Computed mutants of a nanobody against the ribosomal protein bS20

The target is the small ribosomal subunit protein bS20, a small, largely helical and strongly basic protein that binds ribosomal RNA. The binder is a nanobody, a single antibody domain that reaches its target mainly through three loops, CDR1, CDR2 and CDR3. Both chains are numbered sequentially from their first residue, so the nanobody numbers do not follow an antibody scheme.

Target sequence: MATHRSAEKRDRQNKKRRARNAAVKSQTKTEIKKVLAAVESKDGESSERALKAAVRVIKKAASKGVYHKNNASRKVSRLTRKVAALKKA

Starting nanobody sequence: QVQLVESGGGLVQAGGSLRLSCAASGSVSSVLLYGWYRQAPGKERELVAAIDDEGTRTYYADSVKGRFTISRDNAKNTVYLQMNSLKPEDTAVYYCAAIDDDDLEYYWGQGTQVTVSS

Modelled complex:
């Protein structure tokens, strides 16, 4: 009897955690899309602003455990490179 | 890894229309954006239109606004480019591209030729 109720509680907690992580991932994707759109429009000012916002959100997501630290660093590095390439062109 | 296959290119007279298709397969659930790019001889590849993974955000190059429409059919994992009021300067190889959320790399199709005669 206790094992059955414990499984139900654990299932509800897992669903809540998955929903929070999905929301954090969705926010992160939104900020990344803003960087990519600004770079494609060749808008250096907008790209730099969008990059700052995306870096904050990516690092926050990593601190919450949504992304592994190495994954978050790779996303930041790749986005930074894309914005830097725009300025040199 | 996402794989992309374009179709629908061809020869058309100025003022005509074509619809390009891009069938996506493989790791489609991790795609962040789809785009149509084009490259004319002697020119750099340029973004023509883009659509996000939710289908709610679109982008168009100024040169094609009001003439081209990007859309998606999620059930078929297919991205379309409806090209209306075609001009000779739209002549190019058109490429479908996807950027993956996991690695932020661009994945490209093989290209389909669009030729607009005057």
């Amino acid at each position: 009897m206790a094992t059955h109720r414990s499984a139900e509680k654990r299932d509800r907690q897992n669903k809540k955690r998955r929903a929070r992580n999905a929301a954090v991932k969705s926010q992160t994707k939104t900020e990344i899309k803003k960087v990519l759109a600004a770079v494609e429009s060749k808008d250096g000012e907008s790209s730099e602003r969008a990059l700052k916002a995306a870096v904050r959100v990516i690092k926050k997501a990593a601190s919450k455990g949504v992304y592994h630290k190495n994954n978050a660093s790779r996303k930041v590095s790749r986005l930074t490179r894309k914005v830097a390439a725009l300025k040199k062109a | 890894q996402v794989q992309l296959v374009e179709s629908g290119g061809g020869l058309v007279q100025a003022g005509g229309s074509l619809r390009l298709s891009c069938a996506a397969s493989g790791s489609v659930s991790s795609v962040l954006l789809y785009g149509w790019y084009r490259q004319a001889p002697g020119k750099e590849r340029e973004l023509v239109a883009a659509i996000d993974d939710e289908g709610t955000r679109t982008y168009y190059a100024d040169s094609v606004k009001g003439r081209f429409t990007i859309s998606r059919d999620n059930a078929k994992n297919t991205v379309y480019l409806q090209m209306n009021s075609l001009k000779p300067e739209d002549t190019a190889v058109y490429y479908c591209a996807a950027i993956d959320d996991d690695d932020l790399e661009y994945y490209w199709g093989q290209g389909t030729q669009v030729t607009v005669s005057s």

The site lies on the target's helices. One stretch supplies K29, I32, K33, L36 and E40, and another supplies K75, R78, L79 and K82, so greasy side chains sit among many positive charges and one negative one. In the starting nanobody, L32 and L33 of CDR1 and I99 and L104 of CDR3 cover the greasy part. D52 and D53 of CDR2 and D101 and E105 of CDR3 pair with basic residues. Y37, L47 and Y106 meet the target's E40.

Every structure and every ranking here is computed, and no binding has been measured. Each mutant is compared with the running best, which at first is the starting nanobody.

The first mutant carries two replacements, D52L in CDR2 and L104F in CDR3. D52 packs against the target's K33 and forms a salt bridge with it, while L104 packs on K75, R78 and L79 and makes a backbone hydrogen bond to K82. The pair ranks far lower than the running best, which stays unchanged. Neither new side chain can be placed with confidence. Leucine cannot pair with a lysine's charge, which probably costs something at position 52, but the share due to each replacement is unknown.

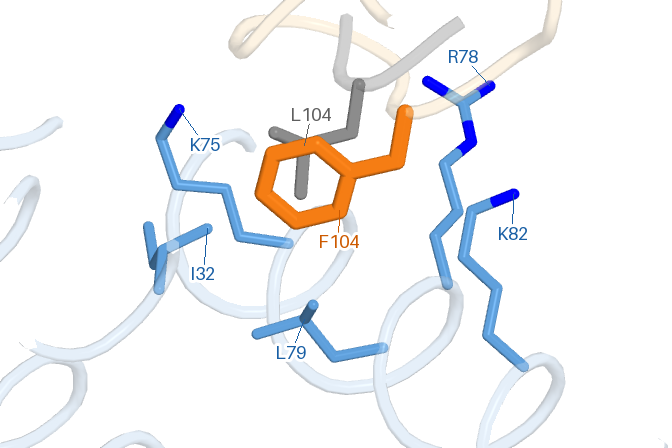
Close-up of L104F near target residues I32, K75, R78, L79 and K82, with the old side chain in gray, the new one in orange and the target in blue. Here and below, any dashes link polar atoms that lie close in one sampled model; some don't hold up in repeat predictions, and the text doesn't count them.

The next mutant joins L32M in CDR1 to Y59W in CDR2. L32 packs on the target's K29, I32 and K33, whereas Y59 makes only slight contact with S41. Together they are computed to be unfavorable, and neither is kept. The model gives no reliable position for M32 or W59. Methionine is greasy like leucine but more flexible, and tryptophan is bulkier than tyrosine; either change could be responsible.

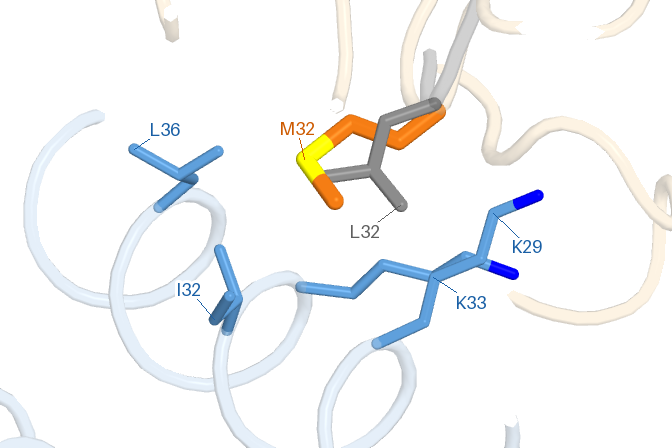
Close-up of L32M with target residues K29, I32, K33 and L36.

D52L returns in the following mutant, now beside Y106I in CDR3. D52 holds K33 as before, and Y106 makes a hydrogen bond to the target's E40. This double mutant is far inferior by the score, so the running best keeps both original residues. No dependable pose is available for L52 or I106. Both replacements exchange a polar partner for a purely greasy side chain, which is a likely reason for the loss, though the two effects cannot be separated.

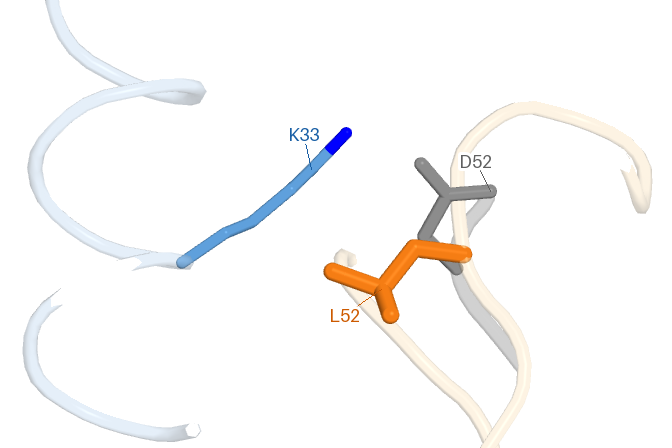
Close-up of D52L, laid onto the earlier design's pose, with target residue K33.

Another pair combines D52E with D103P in CDR3. D52 pairs with K33, and D103 makes a backbone hydrogen bond to the target's R78. The mutant is expected to be a much weaker binder and is set aside. Its model is too uncertain to show where E52 or P103 settles. Glutamate keeps the negative charge, so charge loss at position 52 cannot be the explanation; proline's stiffening of the loop is one possibility, but the pairing leaves the cause open.

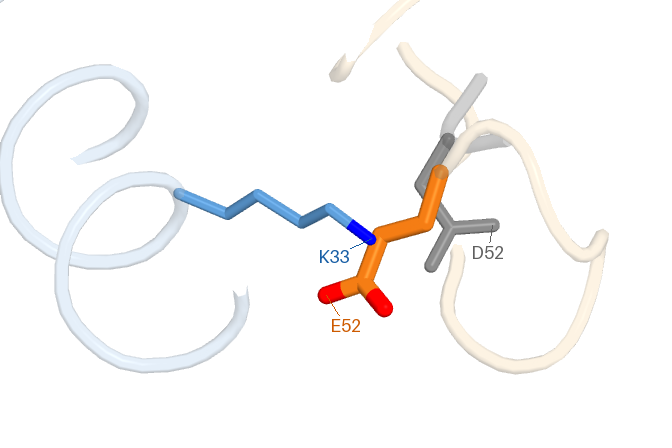
Close-up of D52E with target residue K33.

I99D is a single replacement in CDR3, where I99 packs on the target's L36. It is computed to be highly unfavorable, and isoleucine stays. The new aspartate has no trustworthy placement. A charged side chain is poorly suited to a greasy neighbor such as L36, which probably explains much of the drop.

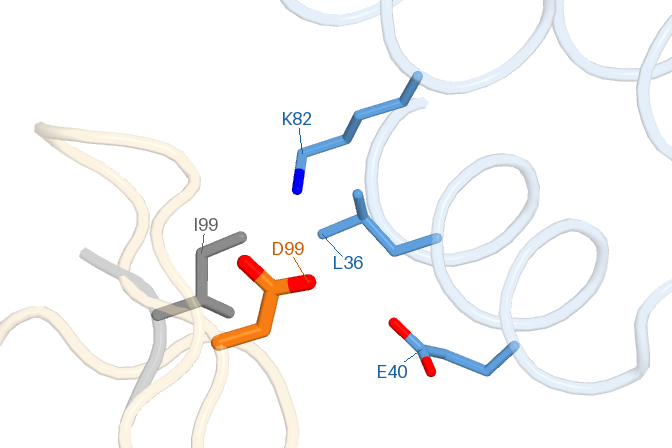
Close-up of I99D with target residues L36, E40 and K82.

L104W changes the CDR3 leucine that packs on K75, R78 and L79 and whose backbone bonds to K82. By the score it is far inferior to the running best, which keeps L104. The prediction does not settle on a position for the tryptophan. Its side chain is much larger than leucine's, so the likely problem is room rather than greasiness.

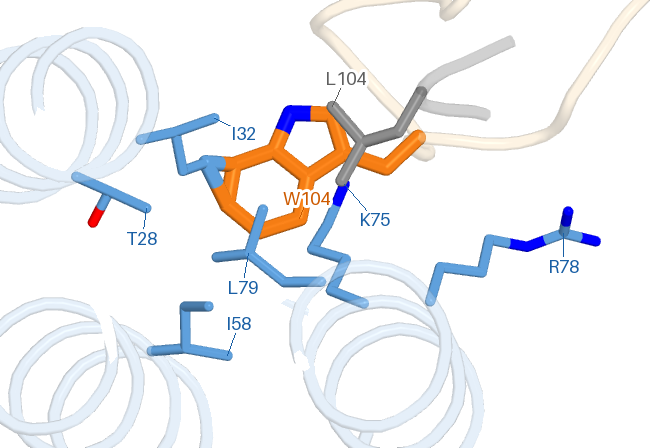
Close-up of L104W with target residues T28, I32, I58, K75, R78 and L79.

L32R puts a positive charge in CDR1, in place of the leucine resting on K29, I32 and K33. The mutant ranks far lower, and the running best is unchanged. R32 cannot be located with any confidence. Arginine would bring its charge close to two lysines, and repulsion between like charges is the probable reason.

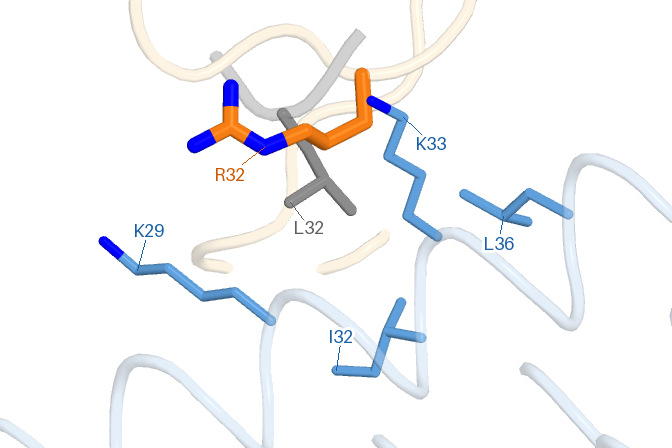
Close-up of L32R with target residues K29, I32, K33 and L36.

I99Y revisits the CDR3 isoleucine that sits against L36, this time with an aromatic side chain. It is expected to reduce affinity greatly, and I99 is retained. Once more the new residue lacks a believable pose. Tyrosine is both larger than isoleucine and more polar, and either property may fit badly beside L36.

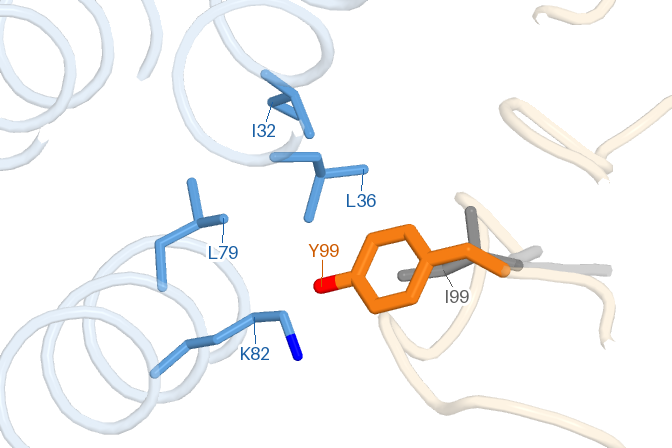
Close-up of I99Y with target residues I32, L36, L79 and K82.

L104M keeps a greasy, unbranched side chain at the position that covers K75, R78 and L79. The score barely separates this mutant from the running best, and L104 is kept. M104 still packs on all three residues and adds I32, although the backbone hydrogen bond to K82 is no longer listed. Methionine is close to leucine in size and polarity, which probably accounts for the near tie.

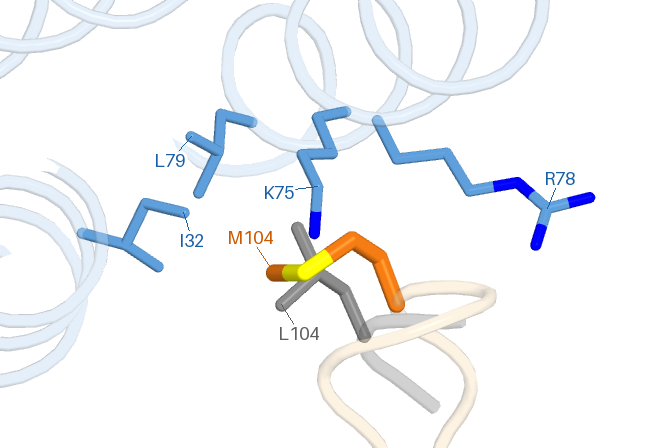
Close-up of L104M with target residues I32, K75, R78 and L79.

Y106F removes only the hydroxyl group from the CDR3 tyrosine that is hydrogen-bonded to E40. The mutant ranks lower than the running best, which keeps Y106. F106 has no secure position in the model. Phenylalanine cannot make the side-chain hydrogen bond that tyrosine offers E40, and that loss is the simplest explanation.

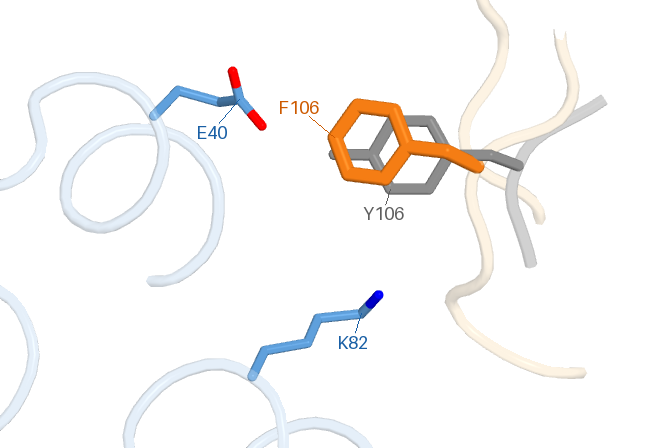
Close-up of Y106F with target residues E40 and K82.

E105Q and Y106R come together in the next mutant. E105 packs on the target's R78 and forms a salt bridge with it, and Y106 has its hydrogen bond to E40. The result is predicted to be on a par with the running best, so neither replacement is carried forward. R106 now forms a salt bridge with E40, while Q105 has no lasting contact. Elsewhere, Y59 gains packing on the target's A37 and L33 loses its packing on L36. One charge pair appears as another disappears, which may be why the total hardly moves.

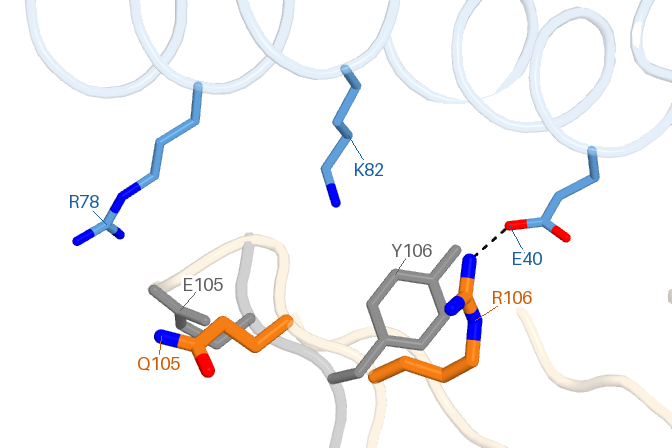
Close-up of Y106R and E105Q with target residues E40, R78 and K82.

D101F replaces a CDR3 aspartate that holds K75 through both a salt bridge and a backbone hydrogen bond. The mutant ranks higher and becomes the running best, so F101 is carried forward. F101 packs on K29, I32, Y67 and K75. The broad, greasy ring reaches more of the target than the aspartate did, and this wider contact probably outweighs the lost charge pair.

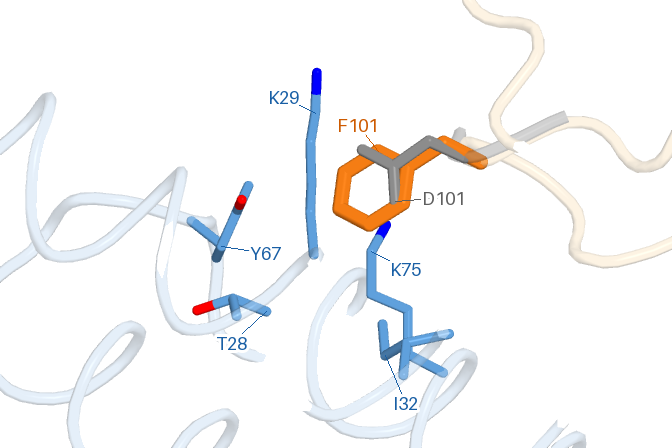
Close-up of D101F with target residues T28, K29, I32, Y67 and K75.

On this new background, L104Q is joined to Y106Q. L104 has its packing on K75, R78 and L79 and its backbone bond to K82, while Y106 now touches E40 and K82 only lightly. The double mutant is computed to be far less favorable, and both original residues stay. Neither glutamine is placed reliably. Glutamine is polar and suits the greasy contact at position 104 poorly, but how much each replacement contributes is not resolved.

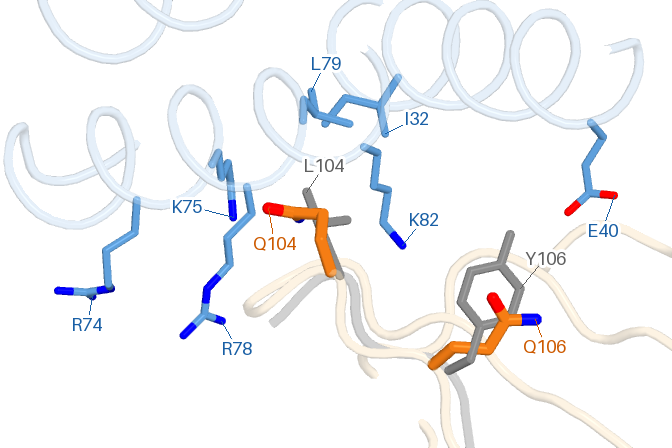
Close-up of L104Q and Y106Q with target residues I32, E40, R74, K75, R78, L79 and K82.

D52S tests the CDR2 aspartate alone, with its packing and salt bridge to K33. It is inferior by the score, and D52 remains. S52 only grazes K33. The neighboring E54 picks up a salt bridge with K33, but D53 loses one with K29. Serine has no charge to offer the lysine, which fits the predicted loss.

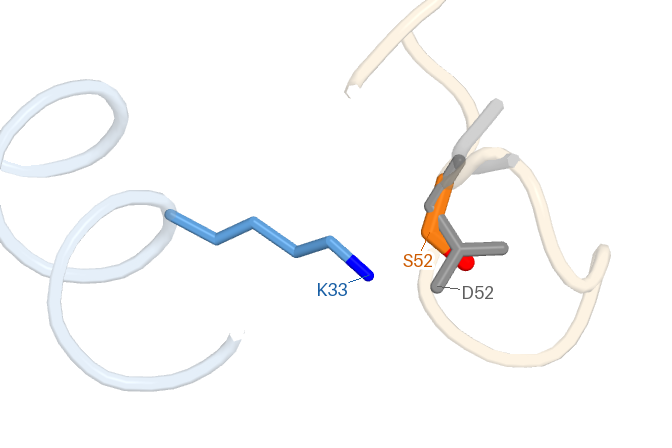
Close-up of D52S with target residue K33.

D103S changes the CDR3 residue whose backbone is hydrogen-bonded to R78. The mutant is expected to be a weaker binder, and the running best keeps D103. S103 retains the same backbone bond, so the listed contacts do not explain the drop. Losing a negative charge near a basic surface is a possible reason, no more.

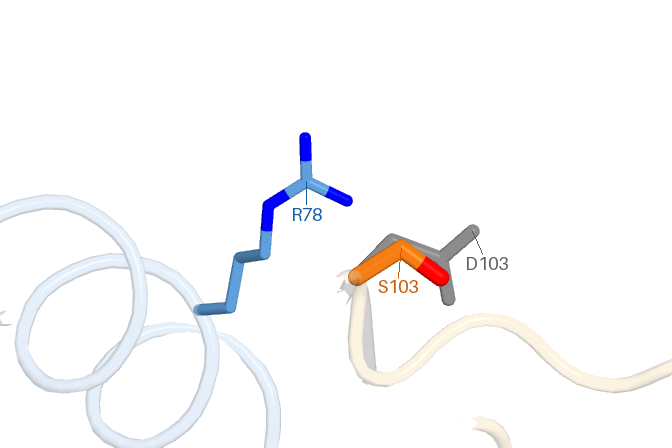
Close-up of D103S with target residue R78.

Y59I replaces a CDR2 tyrosine that has no lasting contact with the target in the running best. The mutant is superior by the score, and I59 joins F101 in the new running best. I59 packs on A37, although L33 loses its packing on L36 and D53 its salt bridge with K29. A compact greasy side chain is a natural match for alanine, which may be what tips the balance.

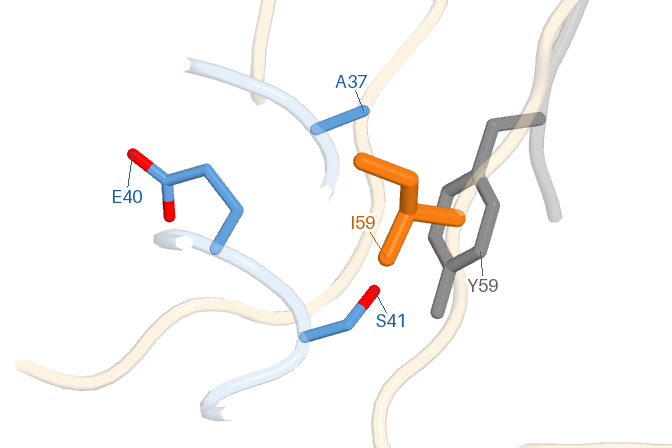
Close-up of Y59I with target residues A37, E40 and S41.

T56S in CDR2 and D100L in CDR3 are introduced together, at two positions without steady target contacts. The pair is expected to enhance affinity, and both replacements enter the running best. Neither S56 nor L100 touches the target steadily. L32 gains packing on L36, while E105 no longer packs on R78. The contacts do not show why the ranking rises, or which replacement matters.

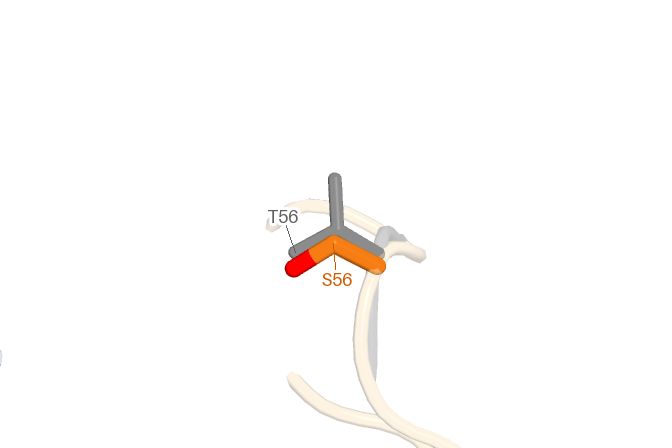
Close-up of T56S, with no target residue close enough to be drawn.

Y106F is now tried on the updated background, where Y106 is hydrogen-bonded to E40. It ranks lower, and the tyrosine is kept. F106 makes only faint contact with E40 and K82. As before, the missing hydroxyl group, and with it the hydrogen bond, is the likely cause.

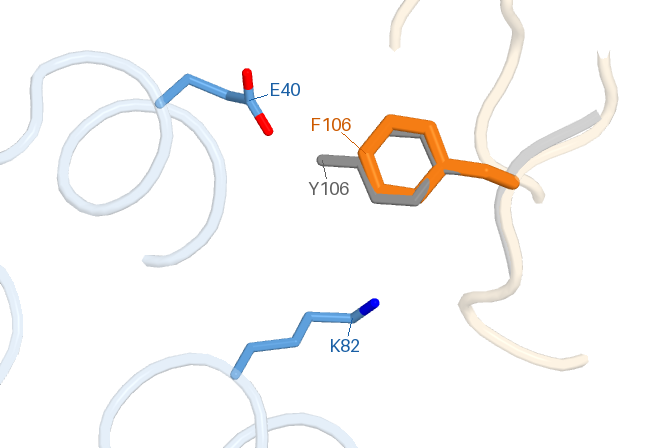
Close-up of Y106F on the later background with target residues E40 and K82.

L32W enlarges the CDR1 leucine, which by this stage packs on K29, I32, K33 and L36. The mutant is computed to be unfavorable, and L32 stays. The whole pose shifts: W32 packs on I32 and L79, L33 gains L36 and L86, and D52 packs on L36. In exchange, Y37 loses its hydrogen bond to E40, L47 its packing on E40, and I59 its packing on A37. Tryptophan is probably too bulky to sit where leucine does without moving the nanobody.

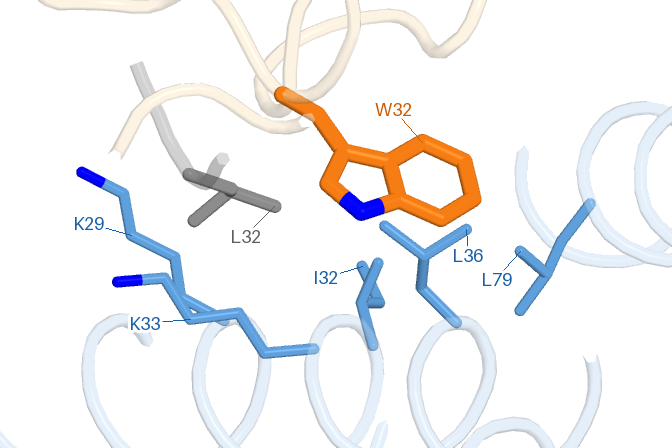
Close-up of L32W with target residues K29, I32, K33, L36 and L79.

The overall best is therefore the starting nanobody with T56S, Y59I, D100L and D101F. It ranks far higher than the start, and its predicted interface carries moderate confidence.

Final nanobody sequence: QVQLVESGGGLVQAGGSLRLSCAASGSVSSVLLYGWYRQAPGKERELVAAIDDEGSRTIYADSVKGRFTISRDNAKNTVYLQMNSLKPEDTAVYYCAAILFDDLEYYWGQGTQVTVSS

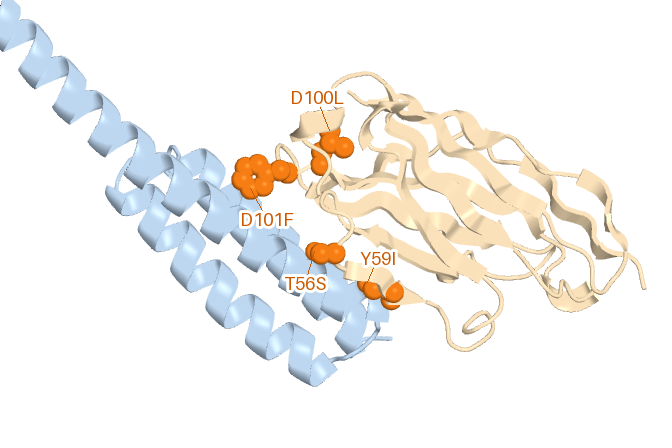
The whole final complex, with the target in pale blue, the binder in pale orange and the side chains that differ from the start as orange spheres.

Taken together, the predictions favor a binder that combines well-sized greasy contacts with a few well-placed polar ones. The greasy core rests on nanobody positions 32, 99, 101 and 104. Leucine is favored at 32, over K29, I32, K33 and L36; arginine and tryptophan both rank lower there, and methionine was tried only alongside another replacement. Isoleucine is favored at 99, against L36, where neither a charge nor a tyrosine is tolerated in the predictions. Position 104 accepts leucine or methionine about equally over K75, R78 and L79, but not tryptophan. Position 101 favors phenylalanine, the only alternative to aspartate tried, which spreads over T28, K29, I32, Y67 and K75. At the edge, isoleucine at 59 is favored for its packing on A37.

The polar contacts are more specific. At 106, tyrosine is favored for its hydrogen bond to E40, and phenylalanine ranks lower on both backgrounds. Arginine may also serve there, since it pairs with E40, but it was tested only with E105Q. An aspartate at 52 is favored near K33 over serine; glutamate remains unresolved because it came with a proline. Aspartate is also favored over serine at 103, for reasons the contacts leave unclear. In the final model, D53 and E54 pair with K33 and E105 with R78, which suits a basic surface, although these three were never tested alone.

What the predictions advise against is a positive charge beside K29 and K33, a charged residue against L36, and oversized aromatic rings at 32 or 104. A negative charge is not always the best answer to a lysine, as position 101 shows. The gain from T56S and D100L should be treated as belonging to the pair, with its cause unknown.